# Mutating a minibinder against a VRR-NUC domain protein

The target was a VRR-NUC domain protein from Gammaproteobacteria.

Target sequence: MKKWTAPPAAKKSKPRKPKIDWEGNEQTVFFNWLRLQHKAAFNMAYHAPNGGNRSESEGARLKRQGVKAGVPDVCIAIAKGGYFGLYIEFKATPPKNSAVSVSQGEWLAKLNAQGYKAVLCKGLDSIMAEVSDYLKLPATVVEKD

Starting minibinder: DALAIALPLPPEEGRLMRLLRRFLRRPLPPGSVVVFRAPRRHAERVERALRAAGVTDIRFEADPDDDDPDSQVRVRATFDEEAAARRAR

In silico complex, binder last:
């Protein structure tokens, strides 16, 4: 005859490790590098923060204020090479990177169609190379009619 | 020395092609890039005009899900050394 017996209570004996924001860490290094190596570009660059812990009401408020999912993380508002600016979806160095969402891919395509250079960069080496190459292009000049 | 020029062309075909052809007589340093928008319905005529001016590096960039003939496509023309020389002649 089999009697039911309660399993022993499981207790966690270790504190949980904090989650590592690999993408945020690499993005911090990138912006420091940009400030030191490309100060003029740094002064025209910004980060569009996506996510974070927010209440449902705060998220709804921000959406009503125009926040949109999937907007690329980095913008350099300098027109080069016939582009009107550079947008970068930044991901951590593989294998620590997250996947590209559908909305992120759609934003990259829409931005390219509008005349921006919009690219995906995985890791510091990728984004530093992309930005360095972009800044070497000749300035975009709009010709008058 | 290479230039990157955004050329604002009107969407009306007659004016677009006239202004484009006038611009294409302009000498450009090798490696220069010219970008402009044109209605999708005019892409073949734009390509022919660029090729007639000796430009062979022509890229069209558009939303692949947009097949509206009146939507704008981005045209990127890169002038190599041969294209610049042929236009000067």
């Amino acid at each position: 005859m089999k009697k039911w017996t309660a399993p022993p209570a499981a207790k966690k004996s270790k504190p949980r490790k904090p989650k590592i924001d690999w993408e945020g860490n690499e993005q911090t290094v990138f912006f420091n590098w940009l400030r030191l190596q490309h100060k003029a570009a740094f002064n025209m660059a910004y980060h569009a923060p996506n996510g974070g812990n927010r209440s449902e009401s705060e998220g709804a408020r921000l959406k009503r204020q125009g926040v949109k999912a999937g907007v690329p993380d980095v913008c350099i508002a300098i027109a080069k090479g016939g582009y009107f600016g550079l947008y970068i979806e930044f991901k951590a160095t593989p294998p620590k990177n997250s996947a590209v969402s559908v909305s992120q891919g759609e934003w990259l395509a829409k931005l390219n169609a509008q005349g921006y250079k919009a690219v995906l960069c995985k890791g510091l080496d990728s984004i530093m190379a992309e930005v360095s190459d972009y800044l070497k292009l000749p300035a975009t000049v709009v010709e008058k009619d | 020395d290479a230039l990157a020029i955004a050329l604002p062309l009107p969407p009306e075909e007659g004016r677009l092609m006239r202004l484009l052809r006038r611009f294409l007589r302009r000498p450009l340093p090798p490696g220069s890039v010219v970008v402009f928008r044109a209605p999708r319905r005019h892409a073949e005529r734009v390509e022919r005009a660029l090729r007639a001016a000796g430009v062979t590096d022509i890229r069209f960039e558009a939303d692949p899900d947009d097949d509206d003939p009146d939507s704008q496509v981005r045209v990127r023309a890169t002038f190599d050394e041969e294209a610049a020389a042929r236009r000067a002649r």

All structures and binding effects described here were predicted by computation, and none was measured.

## Val33Thr

Val33Thr was predicted to be severely damaging relative to the starting design, which remained the current lead. Val33, on the binder's second strand, only grazed target Gly81, yet with threonine there was no reliable binding pose. So faint a contact hardly explained this. Threonine swaps a methyl for a hydroxyl, which may have disturbed the binder's own packing.

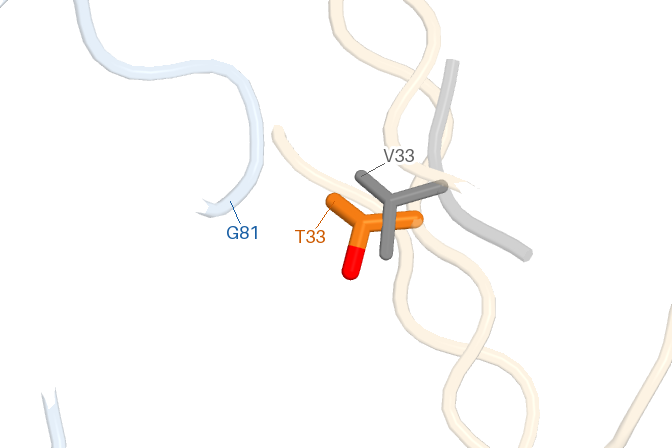
Val33Thr beside target Gly81, with the old side chain in gray, the new one in orange and the target in blue. In every panel, a dashed line is a polar contact in that particular model; the text goes by what most predictions agree on, which may be fewer bonds.

## Ala6Ile, Leu7His, Glu61Gln and Arg76Leu

This design was expected to be a weaker binder than the current lead. On the binder's first strand, Ile6 kept the backbone hydrogen bonds to target Val141 and Glu143 but traded Phe84 for Thr140, while His7 still lay against Glu143. Gln61 remained marginal. On the fourth strand, Leu76 lost arginine's hydrogen bond to the target's Gly81 backbone and its packing on Tyr83.

The pose also shifted. Binder Ala4 gained a backbone hydrogen bond to target Ala139, but binder Arg26 lost its salt bridge to Glu143. No single mutation could be blamed.

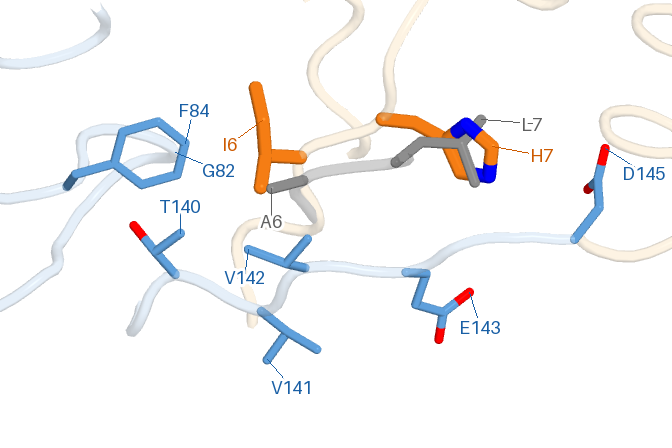
Ala6Ile and Leu7His with target Phe84 and the stretch from Thr140 to Glu143.

## Arg76Ser

On its own, Arg76Ser was predicted to be highly damaging, leaving no credible complex. Arginine can lay its long side chain against an aromatic ring while donating a hydrogen bond, as it did with target Tyr83 and Gly81. Serine was probably too short for either job. That fitted the earlier leucine too, which could not supply the hydrogen bond.

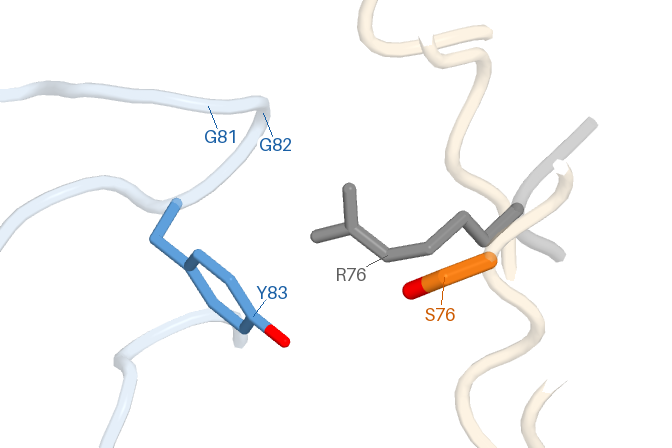
Arg76Ser near target Gly81, Gly82 and Tyr83.

## Ala4Glu, Ala6Arg, Glu61Asn and Arg76Asp

A much weaker binder was expected from these mutations, and no dependable pose emerged. Binder Ala4 had nestled against target Gly81 and Pro138, and Ala6 against Phe84 and Val142, so large charged residues were entering mostly nonpolar surroundings. Glu61 had scarcely reached target Asn112. Since replacing Arg76 alone had already been so costly, that change might have been sufficient.

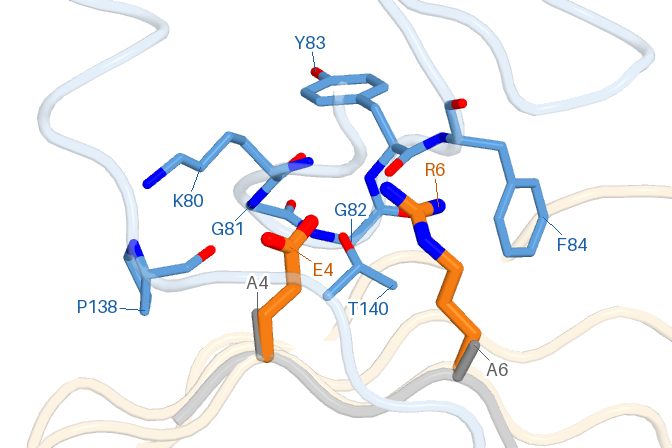
Ala6Arg and Ala4Glu overlaid on the earlier design's pose, near target Gly81, Phe84, Pro138 and Thr140.

## Leu7Ala, Pro8Gly, Glu61Thr and Arg74Lys

Together these were predicted to be very damaging, and the binder could not be placed with confidence. Its Leu7 and Pro8 had rested on target Glu143, and Arg74, on the fourth strand, on Gly115. Alanine and glycine offered less packing surface, and glycine may also have loosened the first strand. The effects of Thr61 and Lys74 could not be separated out.

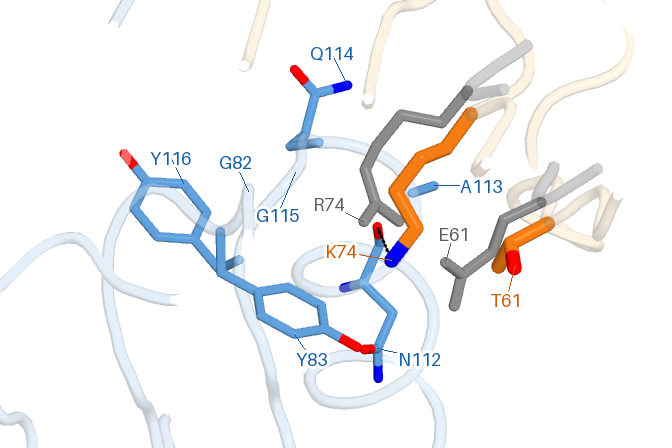
Arg74Lys and Glu61Thr with the target segment from Asn112 to Tyr116.

## Ala4Pro and Arg74Asn

This pair was expected to give a far weaker binder, with no trustworthy pose. Binder Ala4 had formed a backbone hydrogen bond with target Val141. Proline lacks an amide hydrogen and fits poorly within paired strands, making it a plausible culprit. However, the shorter Asn74 may also have lost the packing on target Gly115.

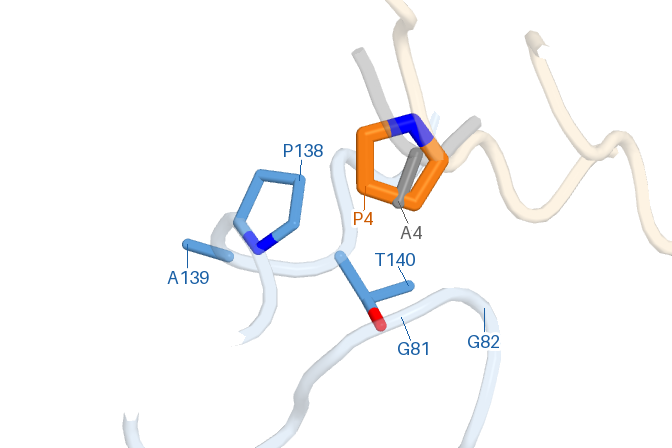
Ala4Pro near target Gly81, Pro138, Ala139 and Thr140.

## Ala2Arg, Leu7Phe, Val33Gln and Ala62Val

The prediction for this set was strongly damaging, and it yielded no convincing complex. Binder loop residues Ala2 and Ala62 had only brushed target Pro138 and Ala113, respectively, whereas Leu7 had packed on Glu143. Val33 again gave way to a polar residue, consistent with a need for hydrophobicity there, although the other mutations clouded that inference.

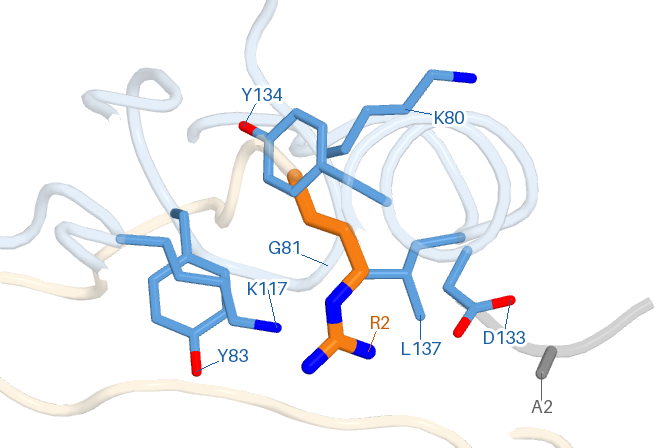
Ala2Arg superimposed on the earlier design's pose, with target Lys80, Tyr83, Asp133 and Leu137 among the residues drawn.

## Ile5Val, Ala6Gln, Val35Gln and Ala62Arg

Compared with the current lead, still the starting sequence, this was expected to be a weaker binder. The contacts did not show why. Binder Val5 packed on target Glu143, Gln6 preserved alanine's contacts, and Arg62 stayed peripheral. Gln35, on the second strand, even added hydrogen bonds to the backbone of target Gly82 and Gly115. Perhaps these failed to repay the cost of taking polar groups out of water.

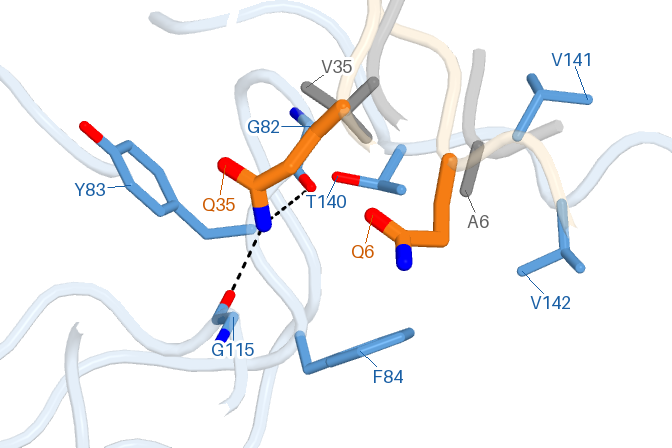
Ala6Gln and Val35Gln with target Gly82, Phe84, Gly115 and Val142.

## Arg26Lys

Arg26Lys was predicted to be tolerated, with little change either way, and was not kept. From the same binder loop, lysine preserved the salt bridge to target Glu143, and binder Ile5 also settled against that residue. Positive charge appeared to matter more than which side chain carried it.

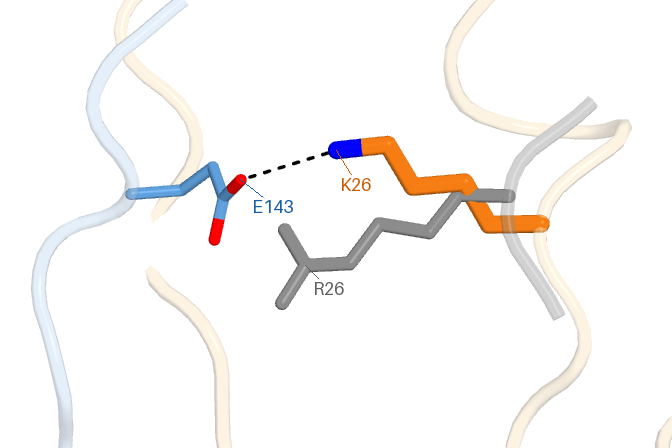
Arg26Lys next to target Glu143.

## Arg74Ile

Arg74Ile was predicted to be advantageous, and this design became the current lead. Arginine had packed on target Gly115 without forming a salt bridge. Isoleucine kept that contact and added Gln114, at the end of a target helix. A branched, strand-favoring hydrophobic residue may have suited the spot better than a flexible or polar one. Lysine and asparagine had appeared only alongside other mutations, so neither was a clean comparison.

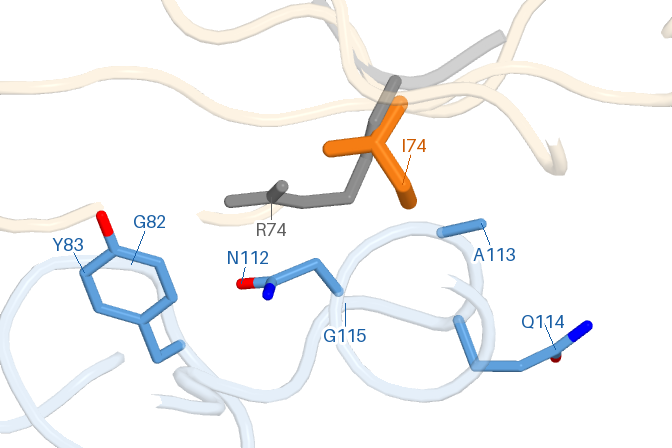
Arg74Ile near target Tyr83, Gln114 and Gly115.

## Ala62Thr

Added to the Ile74 lead, Ala62Thr was expected to leave binding essentially unchanged and was not retained. Threonine, like alanine, only skimmed target Ala113. This binder loop position seemed too peripheral for an extra hydroxyl to find a partner.

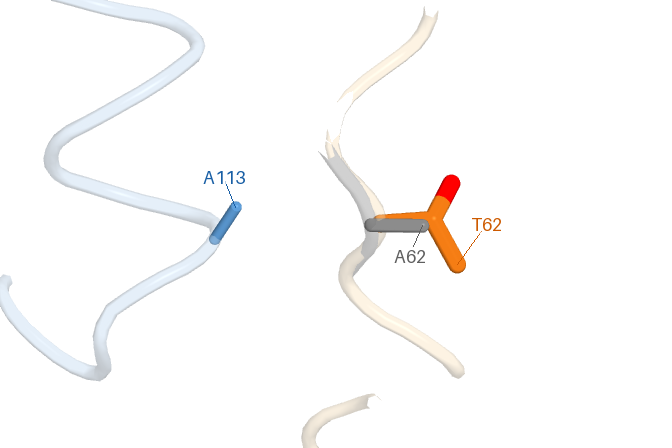
Ala62Thr beside target Ala113.

## Leu19Arg and Glu61Thr

A stronger binder was expected from this pair, and both mutations joined Ile74 in the current lead. Leu19, on the binder's first helix, had no lasting target contact, whereas arginine formed a salt bridge with the target's terminal Asp145. On the third strand, Thr61 packed on target Asn112, as Glu61 had in the previous lead.

Meanwhile, binder Ile74 lost target Gln114, and Arg76 lost a hydrogen bond it had been making to the Gly82 backbone. The new charge pair was an appealing explanation for the gain, but neither mutation was tested alone.

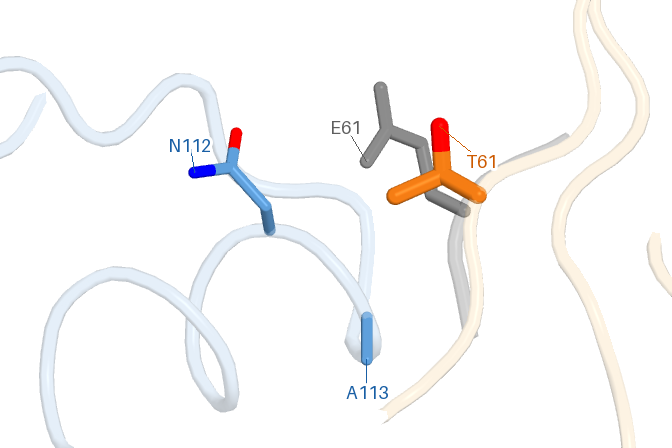
Glu61Thr with target Asn112 and Ala113.

## Leu3Val

Leu3Val was predicted to be tolerated but offered no clear benefit, so Leu3 stayed. Either residue, on the binder's first strand, made only glancing contact with target Pro138. Binder Arg19 picked up some packing on target Asp145 without changing the overall picture.

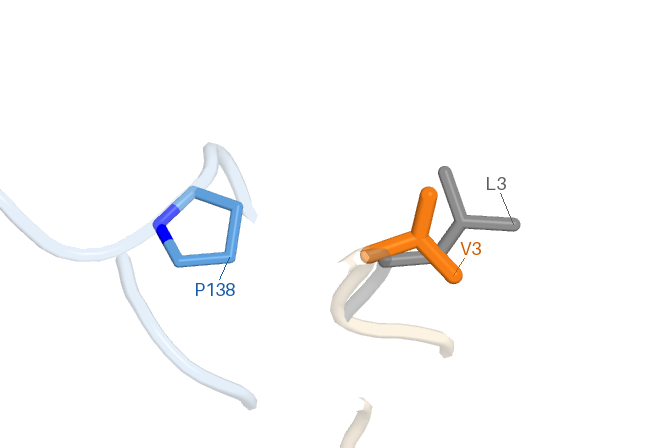
Leu3Val next to target Pro138.

## Ala6Ile

Taken alone, Ala6Ile was expected to bind about as well as the current lead, which stayed in place. Isoleucine retained the packing on target Phe84 and Val142 and the backbone hydrogen bonds to Val141 and Glu143, and also reached Thr140. There was evidently room for a larger hydrophobic side chain, but filling it brought no clear reward.

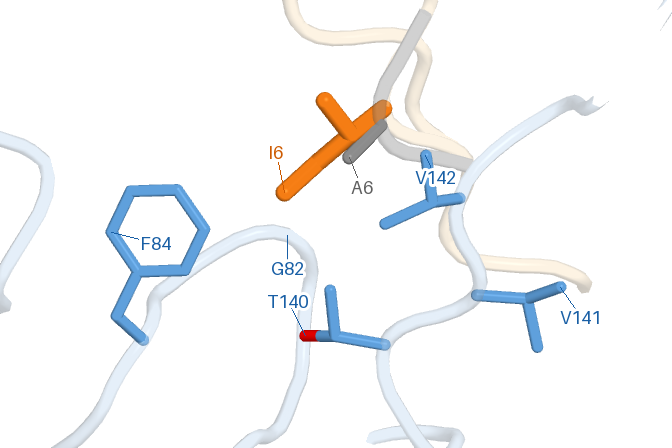
Ala6Ile among target Phe84, Thr140, Val141 and Val142.

## Leu7Asn, Arg19Gln, Arg37Phe and Asp63Lys

This combination was predicted to be damaging and was dropped. Binder Gln19 could not sustain the salt bridge to target Asp145, Asn7 largely withdrew from Glu143, and Pro8 lost its packing there too. On the second strand, Phe37 exchanged arginine's hydrogen bonds to target Gln114 for packing on Phe84. Lys63, in a loop, remained marginal. A weakened hold on the target's acidic tail was a plausible cause, though not an isolated one.

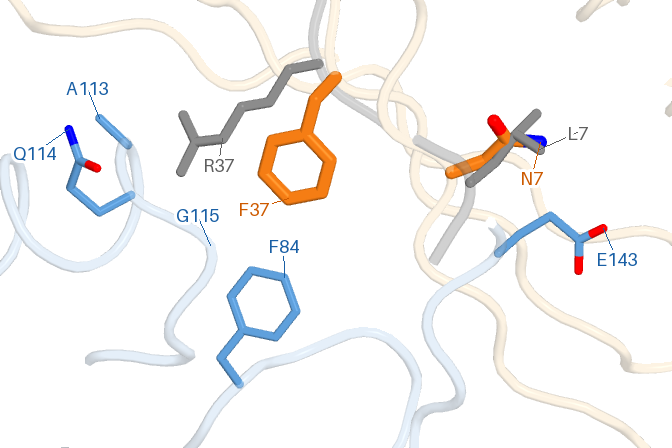
Arg37Phe and Leu7Asn with target Phe84, Gln114 and Glu143.

## Ala6Ile, Pro8Tyr, Arg37Tyr and Arg59Glu

These mutations were expected to produce a stronger binder, and all were carried forward. Binder Ile6 kept its backbone hydrogen bonds and packed on target Gly82 and Thr140 as well as Phe84 and Val142. Tyr8 held Val142 but gave up proline's contact with Glu143. Tyr37 left Gln114 for Phe84, and position 59, on the third strand, stayed out of steady contact.

Elsewhere, binder Arg19 gained a salt bridge to target Glu143 and Arg22 one to Asp145, while Ile5 and Phe23 stopped packing on Glu143. Ile6 had been neutral alone, and Phe37 had made the same trade as Tyr37 in a design predicted to be weaker, so credit belonged to the combination.

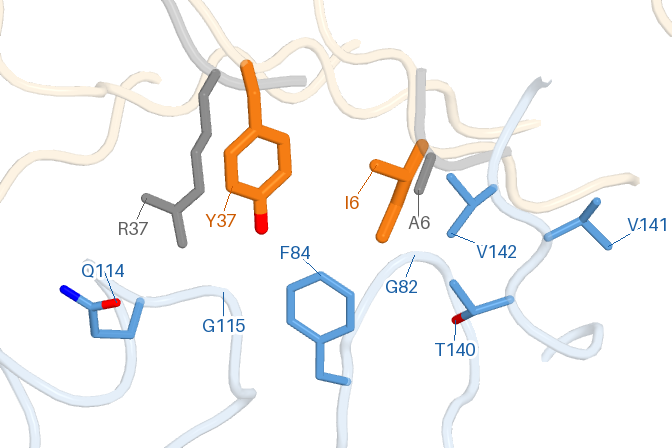
Ala6Ile and Arg37Tyr near target Gly82, Phe84, Gln114, Thr140 and Val142.

## The best design and what the target wanted

That last design was the best overall, with a confidently modelled interface, and was expected to be a far stronger binder than the start. It carried Ala6Ile, Pro8Tyr, Leu19Arg, Arg37Tyr, Arg59Glu, Glu61Thr and Arg74Ile.

Final sequence: DALAIILYLPPEEGRLMRRLRRFLRRPLPPGSVVVFYAPRRHAERVERALRAAGVTDIEFTADPDDDDPDSQVIVRATFDEEAAARRAR

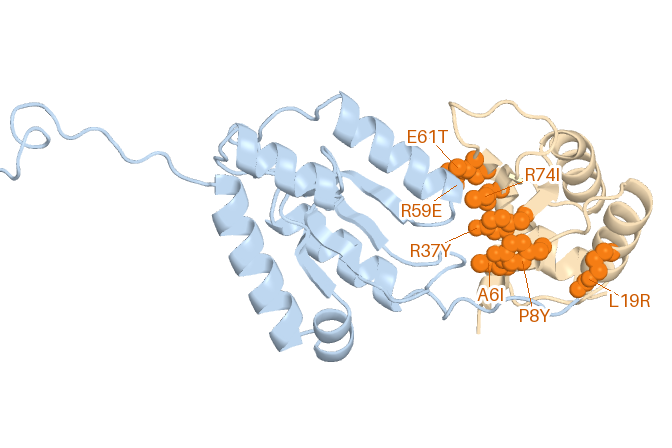
The whole final complex, with the target in pale blue, the binder in pale orange and side chains that differ from the start as orange spheres.

The predictions favored a first strand whose backbone, at binder positions 4 and 6, paired with target Val141 and Glu143. Alanine suited position 4, and alanine or isoleucine position 6. Binder Leu7, Tyr8, Val35 and Tyr37 supplied packing on target Glu143, Val142, Gly82 and Phe84, respectively.

They also favored positive charge facing target Glu143 and Asp145, from binder Arg19, Arg22 and either arginine or lysine at 26. Binder Arg76 was worth preserving for its hold on target Gly81 and Tyr83. Isoleucine was preferred at 74, although it had no steady contact in the final model. Along the target helix, binder Thr61 packed on Asn112, Pro64 on Ala109, and Asp65 formed a salt bridge with Lys110.

The clearest things to avoid were shortening Arg76 and making Val33 polar. Proline or glutamate at 4, arginine at 6, smaller residues at 7 and glutamine at 35 were also suspect, but only on the evidence of combined mutations.